# Designing an antibody Fv against translation initiation factor IF-1

The target is translation initiation factor IF-1 from Oceaniferula.

Target sequence: MFDPPITTTGTINDTSRKPTYDVTLPNGKIIIGHLPKSQAPLREVLQSGDVVNLELTPYDLEKARIVGVVSSSDVTSDQAPA

Starting Fv, numbered sequentially along each chain: VH: QVQLTESGPGLVAPSQSLSITCTVSGFSLTSIGVHWVRQPPGKGLEWLVVIGFAGVTDYNSALKSRLSISKDNSKSQVFLKMNSLQTDDTAMYYCARGLLMDYWGQGTTLTVSS VL: DIELTQSPATLSVTPGDSVSLSCRASQSIDDYLHWYQQKSHESPRLLIKYASALESGIPSRFSGSGSGTDFTLSINSVETEDFGMYFCQQNFSDPPTFGGGTKLEIK

Every structure here is modelled, and every verdict on binding is a prediction drawn from those models, not a measurement.

## The light-chain rim and the heavy-chain loops

Light-chain P95, in CDR-L3, makes no steady contact with the target. What does P95Q do?

Prediction: The change is predicted to be neutral, and the starting design remains the current lead. Glutamine finds no steady partner either, which probably explains why.

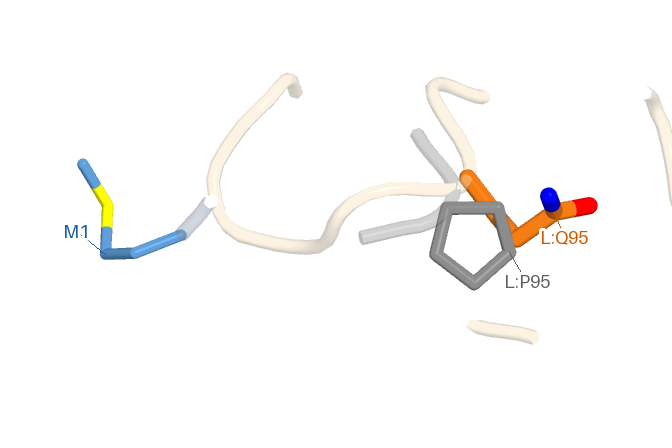
Light-chain P95Q near target M1, with the old side chain gray, the new one orange and the target blue. Throughout, dashed lines are the polar contacts of just the one model drawn; the text goes by what most predictions agree on, which may be fewer bonds.

Heavy-chain F53 lies against target P58 through L61. Light-chain D30 hydrogen-bonds to target K37 and S38, and light-chain S93 grazes target M1. How does heavy-chain F53H + light-chain D30Y + S93N fare?

Prediction: The variant scores far below the current lead, and the model cannot place it reliably. Lost nonpolar contact or lost hydrogen bonds could be responsible, but the changes cannot be separated.

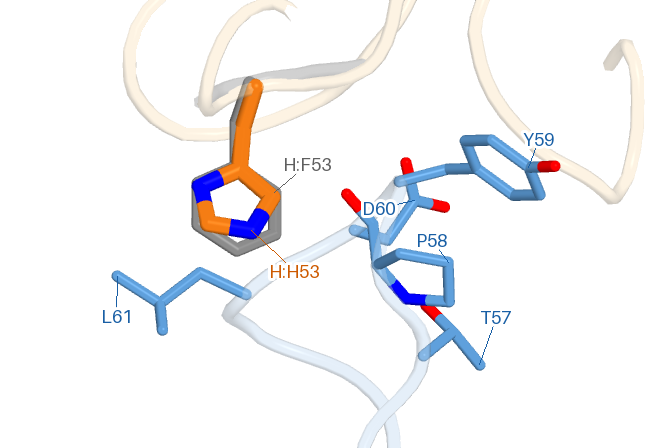
Heavy-chain F53H, overlaid on the earlier pose, beside target T57 through L61.

Heavy-chain L99, in CDR-H3, touches target T57 and hydrogen-bonds through its backbone to target D60. What follows from L99I?

Prediction: The modelled interaction is about as strong, and the change is not kept. Isoleucine touches target T57 and Y59, but the D60 bond disappears, as does the contact between heavy-chain V56 and target P58. Gains and losses may cancel.

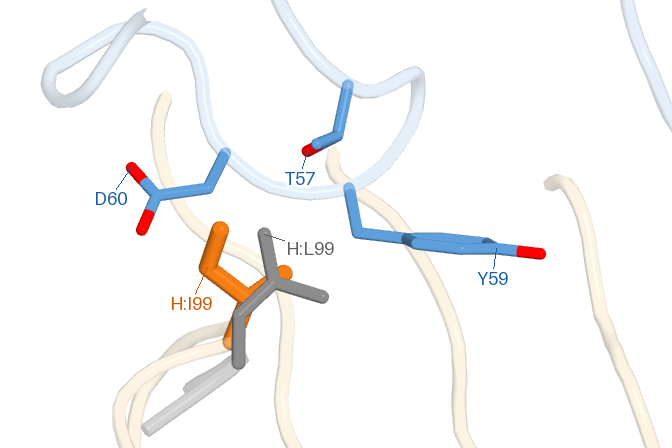
Heavy-chain L99I with target T57, Y59 and D60.

## Around target H34 and the T57 to L61 loop

Light-chain Y50, in CDR-L2, rests against target T20 and H34. What is the effect of Y50S?

Prediction: The variant is far less likely to bind, by the model, and has no dependable pose. Serine keeps a hydroxyl but is probably too short to cover these strand residues as the ring does.

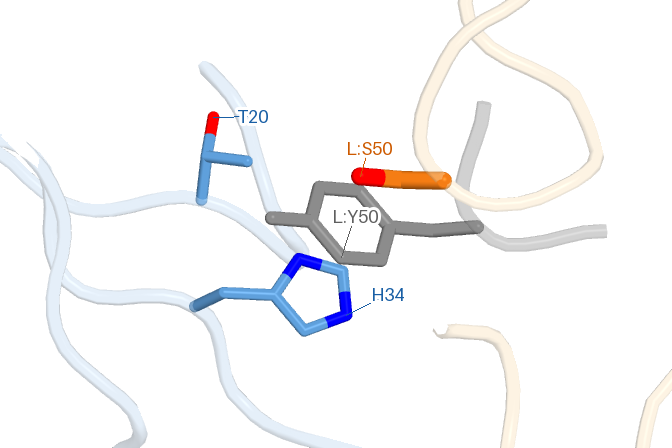
Light-chain Y50S with target T20 and H34.

In heavy-chain CDR-H2, V50 touches target Y59, G52 skims target P58 and Y59, and F53 covers the same loop. How does V50I + G52W + F53Y compare?

Prediction: It underperforms by a wide margin in silico, leaving its contacts uncertain. Tryptophan may not fit where glycine sits, though none of these changes is tested alone.

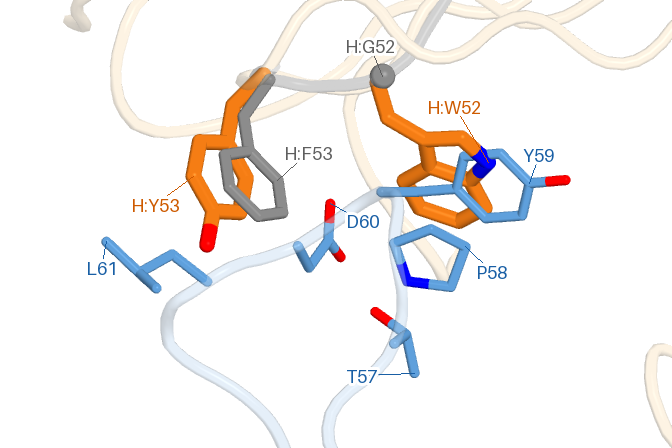
Heavy-chain F53Y + G52W, overlaid on the earlier pose, beside target T57 through L61.

Heavy-chain G33 and light-chain F92 hydrogen-bond through their backbones to target Y59 and R65, respectively, while light-chain S93 brushes target M1. What about heavy-chain G33I + light-chain F92Y + S93Y?

Prediction: The combination is predicted to be strongly deleterious, and no convincing arrangement emerges. One possibility is that a branched side chain at heavy-chain 33 obstructs the close approach of the two backbones.

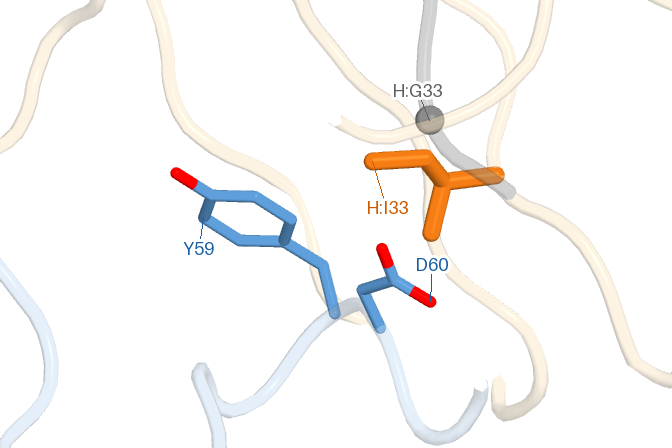
Heavy-chain G33I with target Y59 and D60.

Heavy-chain V56 touches target P58, and light-chain Y50 covers target T20 and H34. Light-chain D94 meets target M1, near the like-charged target D3. What comes of heavy-chain V56E + light-chain Y50G + D94S?

Prediction: The modelled interaction gets much weaker, with no trustworthy placement. Judging from Y50S, losing the tyrosine could suffice, masking any relief of charge repulsion by D94S.

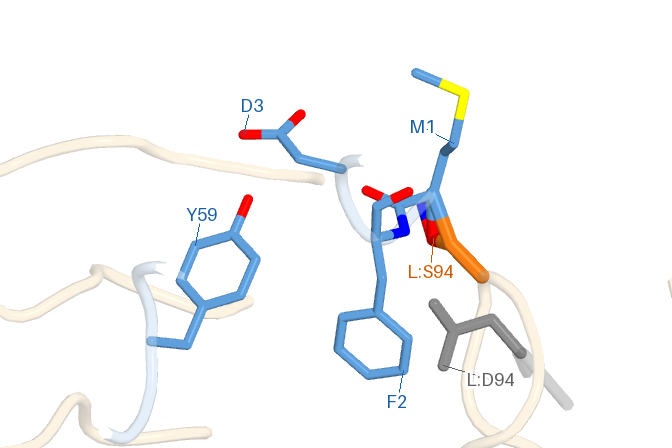
Light-chain D94S with target M1, F2, D3 and Y59.

## CDR-H2, CDR-L2 and their neighbours

Heavy-chain F53 spans target P58 through L61 and shares a backbone hydrogen bond with target Y59. What does F53M do?

Prediction: The variant scores about level with the current lead and is not kept. Methionine retains target P58, Y59 and L61 but loses D60 and the hydrogen bond. New contacts may compensate: heavy-chain S31 and I32 meet target E62 and D60, respectively, and light-chain F92 leans on target R65.

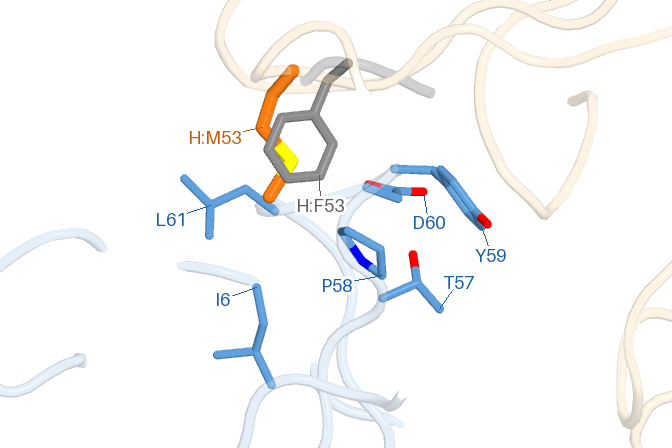
Heavy-chain F53M with target I6 and T57 through L61.

Heavy-chain L99 contacts target T57 and D60, light-chain Y50 meets target T20 and H34, and light-chain S93 just reaches target M1. How does heavy-chain L99M + light-chain Y50S + S93E perform?

Prediction: It scores below the current lead, and its pose is unresolved. The missing tyrosine is again a likely cause. The drop is smaller than with Y50S alone, for reasons the contacts cannot show.

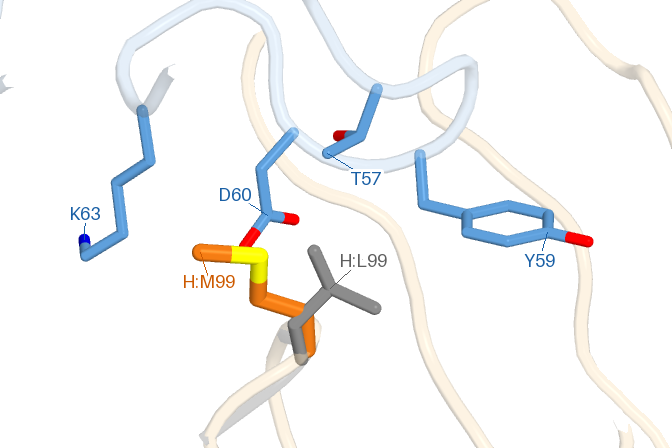
Heavy-chain L99M, overlaid on the earlier pose, with target T57, Y59, D60 and K63.

The ring of heavy-chain F53 lies along target P58, Y59, D60 and L61. What does F53W do?

Prediction: The change is predicted to be beneficial, and this variant becomes the current lead. Tryptophan keeps those neighbours, reaches target I6 and hydrogen-bonds to the target backbone at T57 and P58 instead of Y59. Its broader ring and NH donor plausibly suit a loop offering both nonpolar surface and backbone carbonyls.

Elsewhere, heavy-chain I32 and L99 gain contact with target D60 and K63, respectively. Light-chain D30 loses a hydrogen bond to target S38, and light-chain D31 loses its contact with target P36 and its bond to the target K37 backbone.

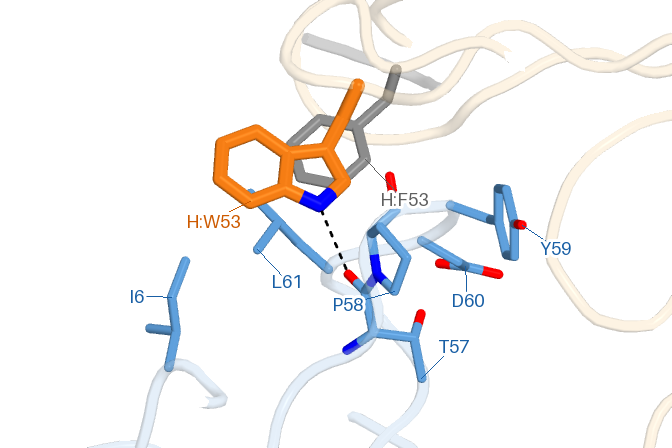
Heavy-chain F53W with target I6 and T57 through L61.

In light-chain CDR-L2, Y50 covers target T20 and H34, S52 grazes target K18 and P19, and L54 brushes target R17. How does Y50R + S52H + L54E fare?

Prediction: The variant is much less likely to bind, by the model, which cannot settle on its position. Arginine may be a poor substitute for the aromatic ring, although the other changes could contribute.

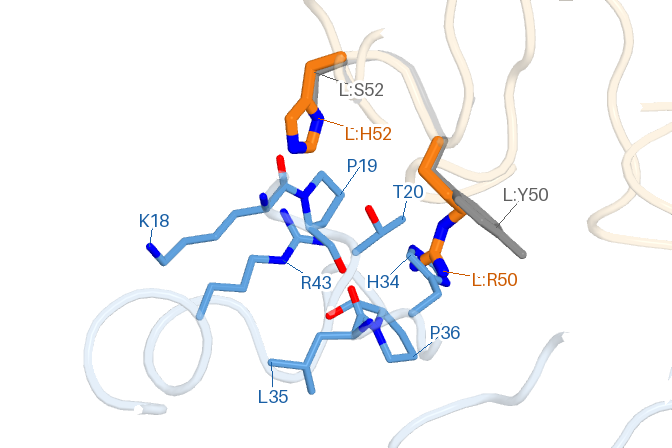
Light-chain Y50R + S52H, overlaid on the earlier pose, with target residues including K18, P19, T20 and H34.

Heavy-chain W53 engages target I6 and the loop from T57 to L61. What follows from W53N?

Prediction: The modelled interaction gets far weaker, and no reliable contacts can be assigned. Asparagine can hydrogen-bond but is small and polar. Since phenylalanine and methionine both serve better here, nonpolar bulk appears to be the main requirement.

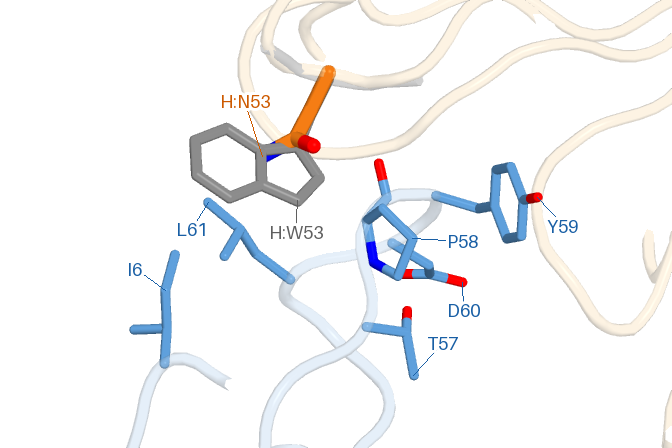
Heavy-chain W53N, overlaid on the earlier pose, with target I6 and T57 through L61.

## Around target K63, L61 and the N-terminus

Heavy-chain L100, in CDR-H3, sits against target K63. What is the effect of L100Y?

Prediction: The variant outperforms the current lead in silico and replaces it. Tyrosine touches the same lysine, so the contacts do not explain the gain. A flat ring may simply offer the lysine's long side chain a better surface.

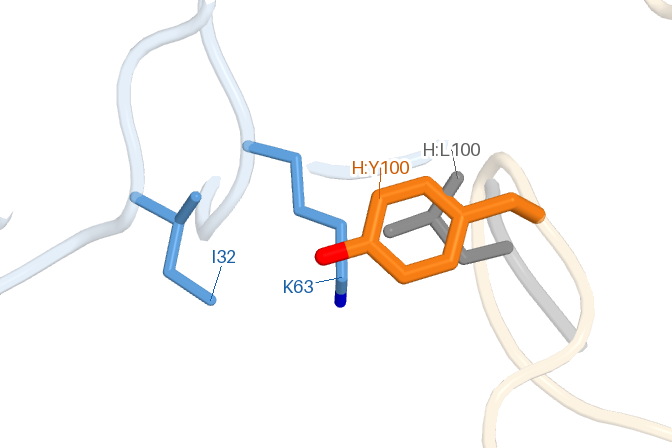
Heavy-chain L100Y with target I32 and K63.

Heavy-chain S31, in CDR-H1, shares a backbone hydrogen bond with target L61. How does S31A compare?

Prediction: The change is predicted to be neutral, so serine stays. Alanine makes the same backbone bond, suggesting that the hydroxyl matters little.

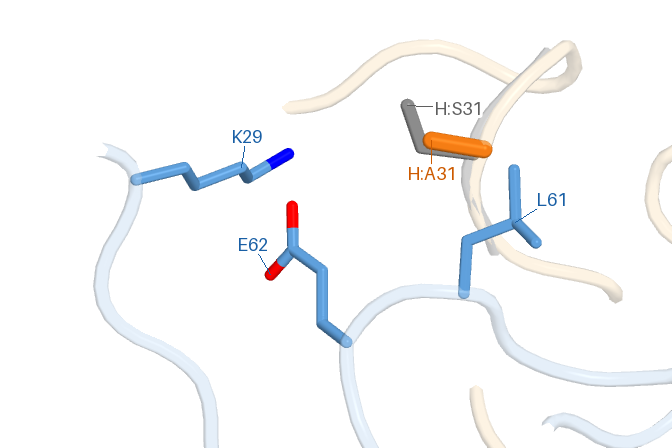
Heavy-chain S31A with target K29, L61 and E62.

Heavy-chain A54 skims target P58, and heavy-chain V56 rests on it. In the current lead, light-chain L54 hydrogen-bonds through its backbone to target R17. What comes of heavy-chain A54G + V56K + light-chain L54E?

Prediction: The variant scores above the current lead, and all three changes are kept. Heavy-chain K56 lies against target D3, P58 and Y59 and forms a salt bridge with D3, while the other two positions keep their contacts. The charge pair is a plausible reason, but no variant isolates it.

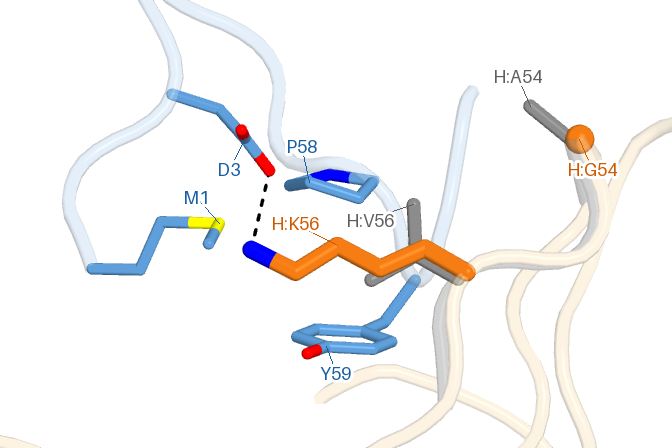
Heavy-chain V56K + A54G with target M1, D3, P58 and Y59.

## The whole interface

The best design carries heavy-chain F53W + A54G + V56K + L100Y and light-chain L54E. It is far more likely to bind than the starting design, by the model, and its interface is predicted with confidence.

Final sequence: VH: QVQLTESGPGLVAPSQSLSITCTVSGFSLTSIGVHWVRQPPGKGLEWLVVIGWGGKTDYNSALKSRLSISKDNSKSQVFLKMNSLQTDDTAMYYCARGLYMDYWGQGTTLTVSS VL: DIELTQSPATLSVTPGDSVSLSCRASQSIDDYLHWYQQKSHESPRLLIKYASAEESGIPSRFSGSGSGTDFTLSINSVETEDFGMYFCQQNFSDPPTFGGGTKLEIK

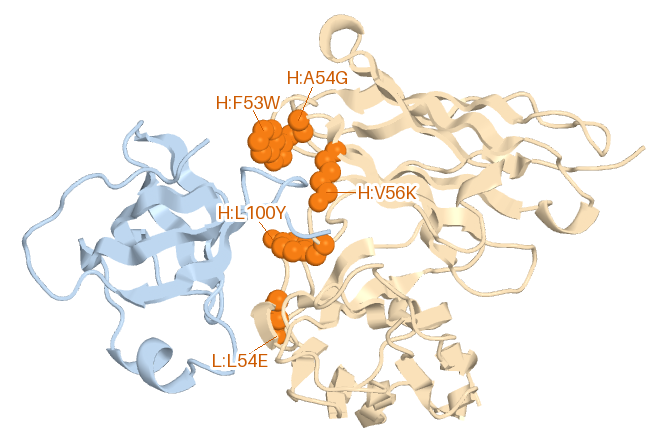
The final complex, with the target pale blue, the binder pale orange and side chains that differ from the start as orange spheres.

The predictions favor a large, mostly nonpolar side chain at heavy-chain 53, with tryptophan best among those tried, covering target I6 and the T57 to L61 loop. They prefer tyrosine to leucine at heavy-chain 100 beside target K63, which also forms a salt bridge with heavy-chain D102. Less certainly, they favor lysine at heavy-chain 56, facing target D3.

On the light chain, they favor keeping Y50 over target T20 and H34. The best design also retains light-chain D30 and D31 for hydrogen bonds around target H34, K37 and S38 and a salt bridge to target R43, with light-chain Y32 against target H34 and P36.

The clearest things to avoid are small polar residues at heavy-chain 53 or light-chain 50. Bulky replacements for heavy-chain G33 and G52 or light-chain D30 also look risky, though that evidence comes only from combined changes.